Researcher: The target is a flavodoxin-like domain-containing protein from Dikarya: MSIFRLVTVNTTPERAKRLIGRVAEGVKDRYTIVHAANADNIDDVKPTLEREQPDVLFTASMWTPEQAQEIVTIAKQTVPGIKTFSIPYGLHNERGPDAIVEFITENLPNILGPGTRSGL

The starting nanobody, numbered sequentially along its chain, is: QVQLQESGGGLVQPGGSLRLSCAASGRTSGIYSMSWFRQAPGKEREFVAVAFVSDGGTFYADSVQGRFTVSRDDAKNTVYLQMNSLKPEDTAVYYCAILAPDSSGSFSYYWGQGTQVTVSA

Backbone model:
């Protein structure tokens, strides 16, 4: 069973925890997802990634595309080979938290590969 | 990867209208959102509008709500910005941005080169 460790970059850590928890539960038959940490601001991204060495970094929906790109740049310089996944700017404001869970869940195969789904 | 081609900018009088277009080409599968941003001289780039591909939802900055309409043509992977009731403060370079997967599977933003909109008498 492949274990995937995620770091989120979200100014609201408790929301990040709840959303990732919902994703992990919804995909537990295909993936083992561990929410390793959240960076509360851009300045915390590098030290968090150095410590955690995750497989994937998610940028939350409050980051403008420019801020998200800054975070992604830091991530790829800090952990070569890291996968990054930017949540669309404005998605939470437009459609609420259910849309975030759906977006992540639908696109996990593109980020992580098919998981154990092909083994079913 | 993905290439963005913007058009439709120009000079218009206050109260006038313009329609911007941005066509995405190349590897366009998996585009999740198509957005407009703008940058006035000496200011930071700011969000204008976004269209979400999956369900056609839209979201606007407060400063343009009710005056600007974002729409898209799925068959052409093209996003439009209809700008009505233009004001001098709308003067800026307008940028298209899309959120799409790259070859590694990461979801990242891709940017156009921008098109100038000038609103003056």
């Amino acid at each position: 069973m492949s274990i995937f460790r995620l770091v989120t970059v979200n100014t609201t850590p408790e929301r990040a925890k709840r959303l990732i928890g919902r994703v992990a539960e919804g995909v537990k038959d295909r993936y083992t997802i561990v929410h390793a940490a959240n960076a509360d601001n851009i300045d915390d991204v590098k030290p968090t990634l150095e410590r955690e060495q995750p497989d994937v970094l998610f940028t939350a929906s409050m980051w403008t595309p420019e801020q998200a790109q800054e975070i992604v740049t830091i991530a790829k310089q800090t952990v070569p080979g890291i996968k990054t996944f930017s949540i669309p700017y404005g998605l939470h404001n437009e459609r609420g938290p259910d849309a975030i869970v759906e977006f992540i869940t639908e696109n996990l195969p593109n980020i992580l590969g098919p998981g154990t789904r092909s083994g079913l | 990867q993905v290439q963005l081609q913007e058009s439709g900018g120009g000079l218009v009088q206050p109260g006038g209208s313009l329609r911007l277009s941005c066509a995405a080409s190349g590897r366009t599968s998996g585009i999740y959102s198509m957005s407009w941003f703008r940058q006035a001289p000496g200011k930071e780039r700011e969000f204008v509008a976004v269209a979400f591909v999956s369900d056609g939802g839209t979201f606007y900055a407060d400063s343009v709500q009710g005056r600007f309409t974002v729409s898209r043509d799925d068959a052409k992977n093209t996003v439009y910005l209809q700008m009505n009731s233009l004001k001098p403060e709308d003067t800026a370079v307008y940028y298209c941005a899309i959120l799409a997967p790259d070859s590694s599977g990461s979801f990242s933003y891709y940017w156009g080169q921008g098109t100038q909109v000038t609103v003056s008498a």

Modeller: All structures and binding effects here are computed estimates that await experimental confirmation.

Researcher: The first trial is Tyr32Ile/Ser33Ala/Ser106Asn. In the binder's CDR1, Tyr32 rests on target Pro88 and Phe103, and Ser33 grazes Pro88. In CDR3, Ser106 lies against target Thr84 and hydrogen-bonds to its backbone. Is binding better afterwards, or not?

Modeller: Not. It's predicted to be worse, so the start remains the running best. No reliable pose emerges, and the edits' effects can't be separated.

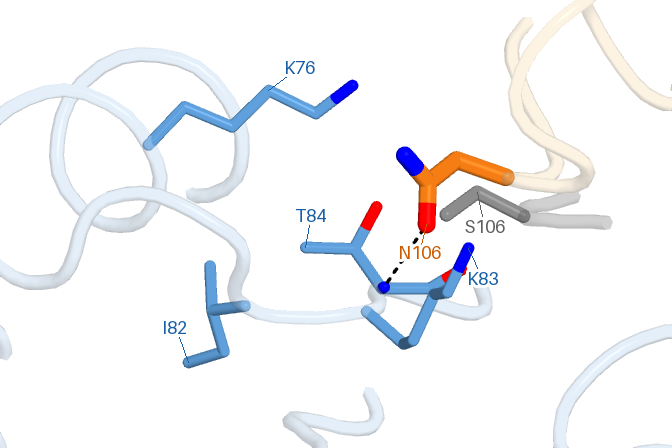
Ser106Asn is shown near target Lys76, Ile82, Lys83 and Thr84, with the old side chain gray, the new one orange and target residues blue. Dashes in these pictures mark polar contacts in a single prediction; the description keeps to bonds found in a majority of the models.

Researcher: Take Tyr32Ile alone, removing the ring that meets target Pro88 and Phe103. Is its effect on affinity enhancing, neutral or detrimental?

Modeller: Detrimental, by prediction, so it is dropped. The binder again can't be placed confidently, which suggests this version depends on tyrosine's broad packing surface.

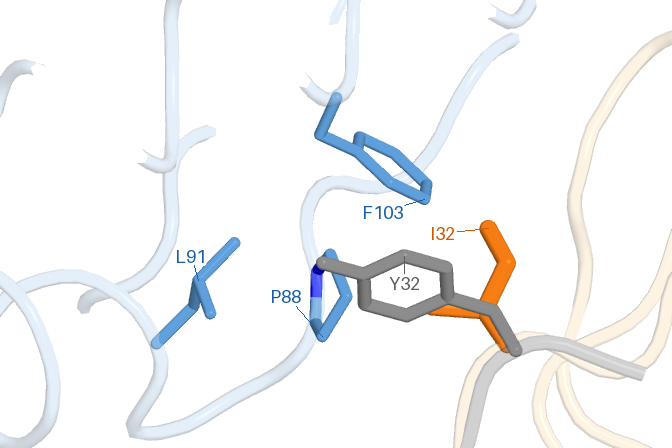
Tyr32Ile is laid onto the earlier pose beside target Pro88, Leu91 and Phe103.

Researcher: In CDR2, Phe52 contacts target Pro88, Leu91 and Glu94, while Gly57 skims Glu94 and Arg95. In CDR3, Ser108 brushes target Thr84. Should Phe52Leu/Gly57Phe/Ser108Glu be considered a gain-of-binding variant?

Modeller: Yes, it gains predicted binding and becomes the running best. Leu52 only grazes target Leu91 and Arg95, but Phe57 lies against Arg95, and Glu108 forms a salt bridge with target Lys76 and a hydrogen bond with Thr84. The added ring and charge pairing plausibly outweigh the losses, which include binder Trp111's contact with target Glu66.

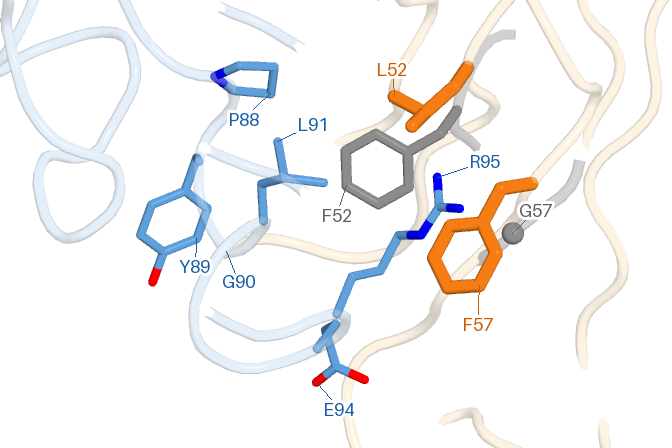
Phe52Leu/Gly57Phe is shown with target Pro88, Leu91, Glu94 and Arg95.

Researcher: Binder Ser33 now has no lasting target contact. Does Ser33Ala favour binding or disfavour it?

Modeller: Neither, it seems. Predicted binding is about the same, and serine stays. Alanine makes no steady contact either, so the hydroxyl probably matters little here.

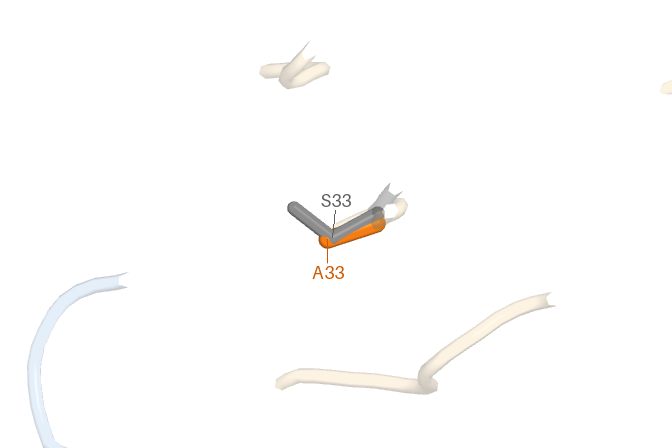
Ser33Ala is shown with no target residue close enough to draw.

Researcher: In CDR3, Ser104's backbone hydrogen-bonds to target Lys83, and Ser106 holds target Thr84. Tyr109 nestles among target Pro65, Ala68, Gln69 and Ser86 and hydrogen-bonds to Tyr89's backbone. Does Ser104Ile/Ser106Lys/Tyr109Gln cost us anything?

Modeller: Yes, much of the predicted binding is lost, and the running best stands. There is no dependable pose. Losing the well-surrounded ring is a likely cause, though larger replacements for the serines could also crowd the interface.

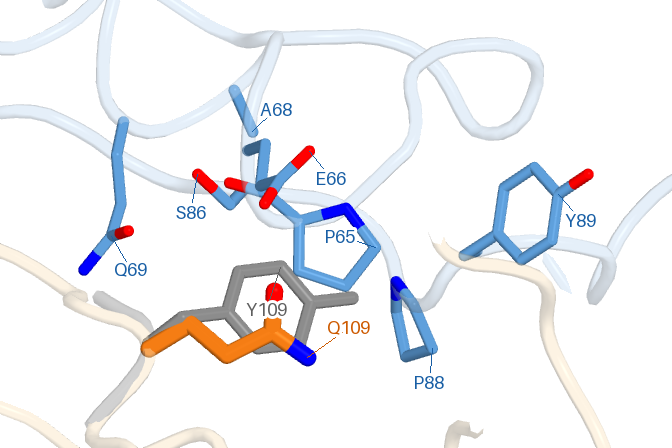
Tyr109Gln is laid onto the earlier pose among target Pro65, Ala68, Gln69, Ser86 and Tyr89.

Researcher: Binder Phe107 pairs its backbone with target Thr84 and Ser86 and touches Phe85 and Asn107. Phe57 rests on target Arg95, and Glu108 engages target Lys76 and Thr84. Would the binder bind better or worse after Phe57Tyr/Phe107Tyr/Glu108Gln?

Modeller: Far worse, the prediction says, so none is kept. With no trustworthy pose, I can only infer that neutral glutamine forfeits the salt bridge, or that the added hydroxyls fit poorly.

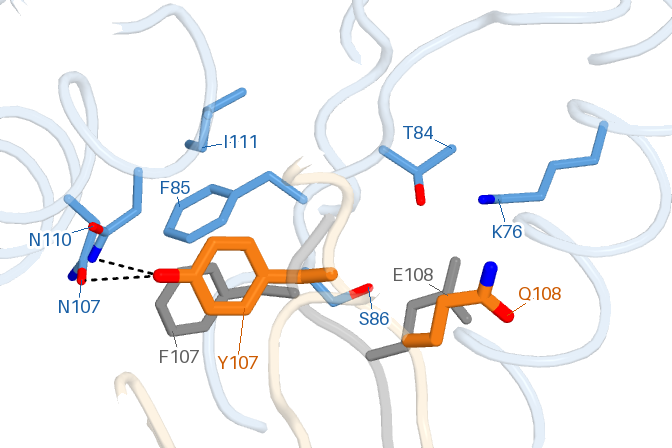
Phe107Tyr/Glu108Gln is shown near target Lys76, Thr84, Phe85 and Asn107.

Researcher: Binder Asp55 forms a salt bridge with target Arg95, Leu99 sits on target Pro88, and Ser106 holds target Thr84. Is binding better after Asp55Gln/Leu99His/Ser106Tyr, or not?

Modeller: Not. It's predicted to be much worse and is discarded. No convincing arrangement appears. A lost charge, a polar ring against proline, or bulk at binder position 106 could each contribute.

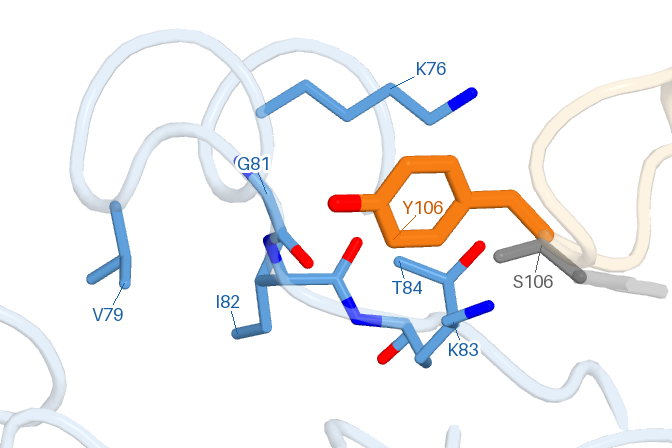
Ser106Tyr is laid onto the earlier pose near target Lys76, Ile82, Lys83 and Thr84.

Researcher: Leu52Phe/Phe57Gly/Glu108Arg replaces the leucine grazing target Leu91 and Arg95, the ring on Arg95, and the glutamate engaging Lys76 and Thr84. Is it enhancing, neutral or detrimental?

Modeller: Strongly detrimental in the prediction, so the running best holds. Its pose is unresolved. It differs from the start only by Arg108, which suggests that a positive charge is unwelcome beside target Lys76.

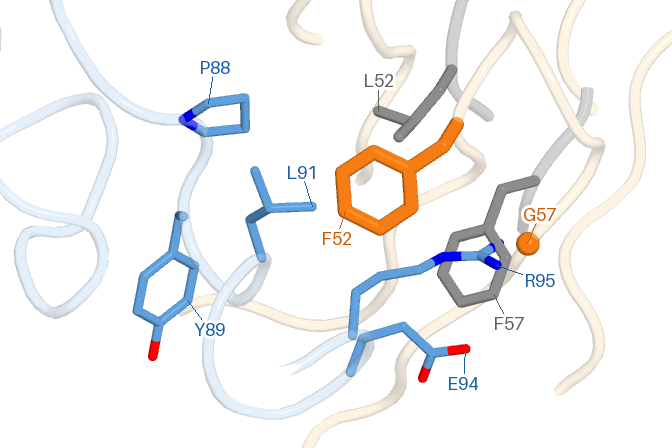
Leu52Phe/Phe57Gly is shown with target Pro88, Leu91, Glu94 and Arg95.

Researcher: Binder Gly30 has no stable contact, Tyr32 covers target Pro88 and Phe103, and Leu99 also meets that proline. Is Gly30Ser/Tyr32Ile/Leu99Val a gain-of-binding variant?

Modeller: Yes, it gains computed binding and is carried forward. Ser30 finds no steady partner, Ile32 meets target Phe85 and Phe103, and Val99 skims target Ser86 and Pro88. Binder Ser33 settles onto that proline, while Phe107 trades target Asn107 for Asn110 and adds a backbone hydrogen bond to Ser86. Tyr32Ile hurt earlier, so its value apparently depends on its surroundings. The smaller valine or the previously kept edits may let it reach the aromatic patch.

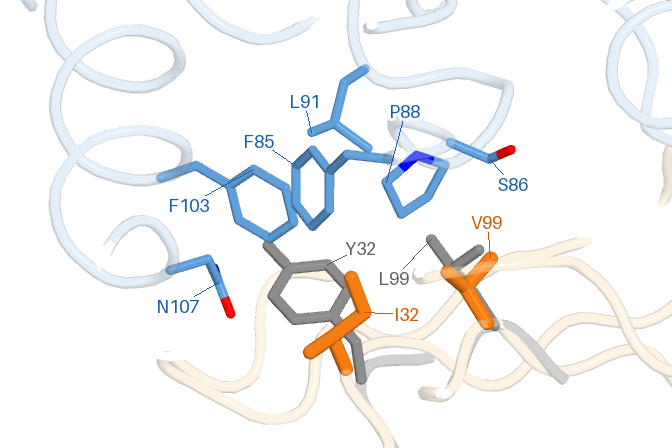
Tyr32Ile/Leu99Val is shown with target Phe85, Ser86, Pro88 and Phe103.

Researcher: Binder Phe107 now touches target Phe85, Asn110 and Ile111, alongside its backbone pairing. Does Phe107Leu favour binding or disfavour it?

Modeller: Disfavours it, as modelled, so phenylalanine stays. Leucine keeps the pairing and target Phe85, but meets Asn107 instead of Asn110 and Ile111. Binder Ile32 also loses target Phe85. The larger ring probably fills this space between strand and helix better.

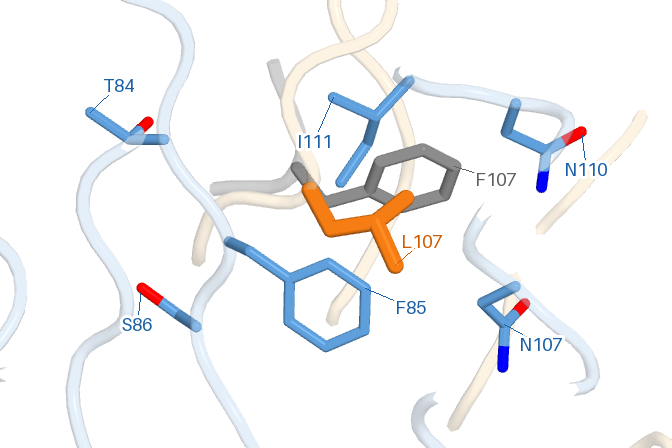
Phe107Leu is shown with target Phe85, Asn107, Asn110 and Ile111.

Researcher: Binder Tyr109 still sits among target Pro65, Ala68, Gln69 and Ser86, with hydrogen bonds to Gln69 and Tyr89. Does Tyr109Val cost us anything?

Modeller: Yes, predicted binding falls sharply, and tyrosine is retained. No credible pose remains. Valine is presumably too short to fill the site, and it has no hydroxyl to offer target Tyr89's backbone.

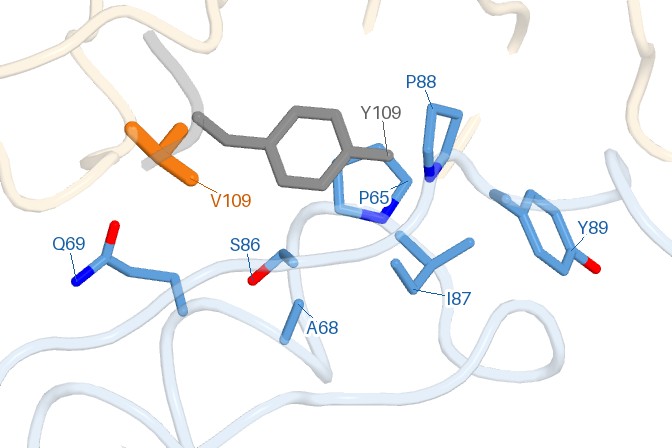
Tyr109Val is shown among target Pro65, Ala68, Gln69, Ser86 and Tyr89.

Researcher: Pro101 in CDR3 makes no persistent target contact. Would the binder bind better or worse after Pro101Gly?

Modeller: Better, by prediction, making this the running best. Glycine has no steady contact either, and binder Phe107 loses its extra hydrogen bond to target Ser86, so the contacts don't explain the gain. Removing proline's constraint might relax the loop.

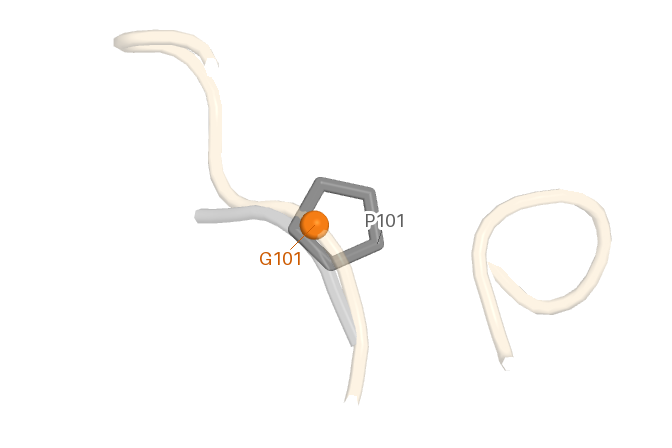
Pro101Gly is shown with no target residue within drawing range.

Researcher: Asp55 in CDR2 has its salt bridge to target Arg95. Is binding better after Asp55Tyr, or not?

Modeller: Better, yes, as computed, and the edit is kept. Tyr55 lies against Ala99 and Glu102 on a target helix. Binder Phe57 gains target Ala99 and binder Phe47 gains target Gly90, though some packing on target Glu94 and Glu66 goes. Covering the helix with a ring seems worth more than that charge pair.

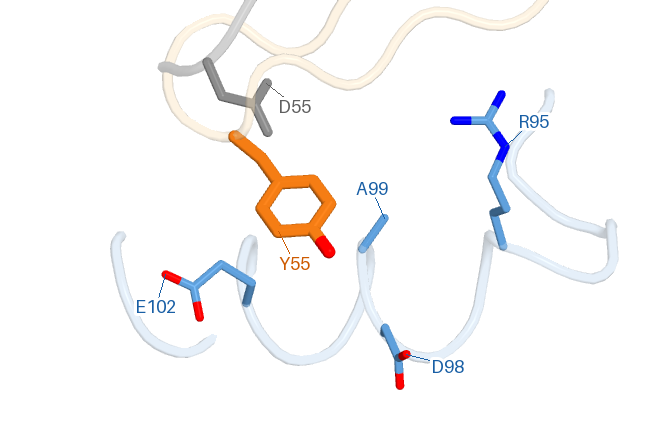
Asp55Tyr is shown with target Arg95, Asp98, Ala99 and Glu102.

Researcher: Binder Leu52 now rests against target Phe103. How would you classify Leu52Phe: enhancing, neutral or detrimental?

Modeller: Detrimental to predicted affinity, so leucine stays. The ring meets target Pro88 and Leu91 instead. Binder Tyr55 gains target Phe103, but binder Ile32, Phe47 and Phe57 lose target Asn107, Gly90 and Ala99, respectively. The extra bulk may shift its neighbours into a poorer fit.

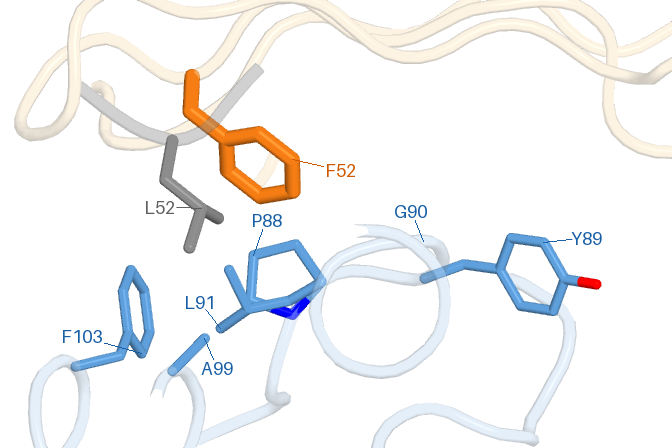
Leu52Phe is shown with target Pro88, Leu91, Ala99 and Phe103.

Researcher: Binder Gly105 brushes target Asn110 and Ile111, Glu108 engages target Val72, Lys76 and Thr84, and Tyr109 spans target Pro65 and Tyr89. Should Gly105Ile/Glu108Lys/Tyr109Phe count as a gain-of-binding variant?

Modeller: No, it loses predicted binding heavily and is set aside. Its placement is uncertain. Lysine could repel target Lys76, phenylalanine lacks the hydrogen-bonding hydroxyl, and isoleucine may crowd the loop, but no cause is isolated.

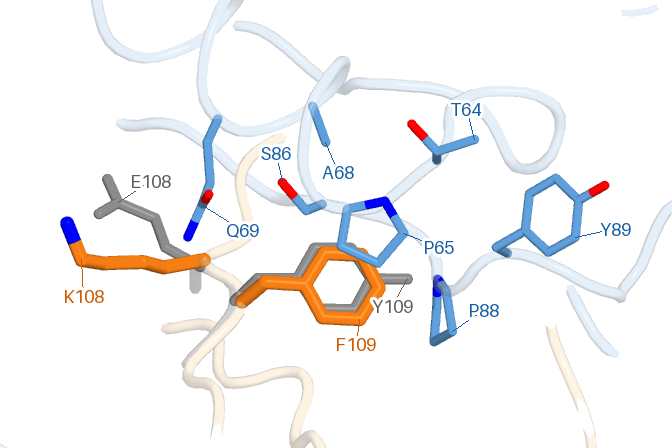
Glu108Lys/Tyr109Phe is laid onto the earlier pose near target Pro65, Gln69, Ser86 and Tyr89.

Researcher: Thr58 in CDR2 only just reaches target Arg95. Does Thr58Ser favour binding or disfavour it?

Modeller: Disfavours it strongly in the prediction, so threonine stays. Serine has no lasting contact. Binder Phe47, Phe57 and Phe59 lose target Gly90, Ala99 and Asn93, respectively, although Tyr55 gains hydrogen bonds to the target backbone at Glu102 and Phe103. Threonine's branching may brace this stretch, but the contacts hardly explain so large a loss.

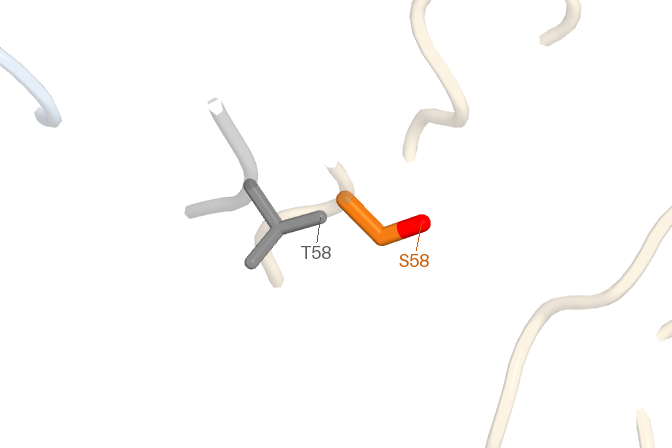
Thr58Ser is shown with no target residue near enough to include.

Researcher: Which design is best overall?

Modeller: The one carrying Gly30Ser/Tyr32Ile/Phe52Leu/Asp55Tyr/Gly57Phe/Leu99Val/Pro101Gly/Ser108Glu. Its interface is confidently modelled, and it is predicted to bind far better than the start: QVQLQESGGGLVQPGGSLRLSCAASGRTSSIISMSWFRQAPGKEREFVAVALVSYGFTFYADSVQGRFTVSRDDAKNTVYLQMNSLKPEDTAVYYCAIVAGDSSGSFEYYWGQGTQVTVSA

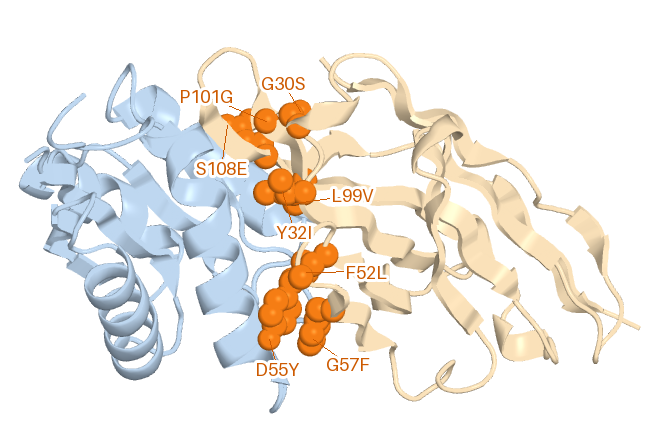
The final complex shows the target in pale blue and the binder in pale orange, with side chains that differ from the start as orange spheres.

Researcher: What does this target want from a binder?

Modeller: The predictions favour a CDR3 paired along the target strand from Thr84 to Ser86. Single edits support binder Phe107 against target Phe85, and binder Tyr109 reaching from target Pro65 to Tyr89's backbone. Combined edits suggest a small polar residue at binder position 106 and an acidic one at 108, facing target Lys76.

In CDR2, they favour leucine at 52 against target Phe103, threonine at 58, and rings at 55 and 57 over target Arg95, Ala99 and Glu102, though the ring at 57 is never tested alone. Glycine suits binder position 101, while isoleucine at 32 fits target Phe85 and Phe103 only alongside other edits.

They argue against shrinking binder residues 58, 107 or 109 and against restoring phenylalanine at 52. Less certainly, they disfavour enlarging 106 or placing a positive charge at 108.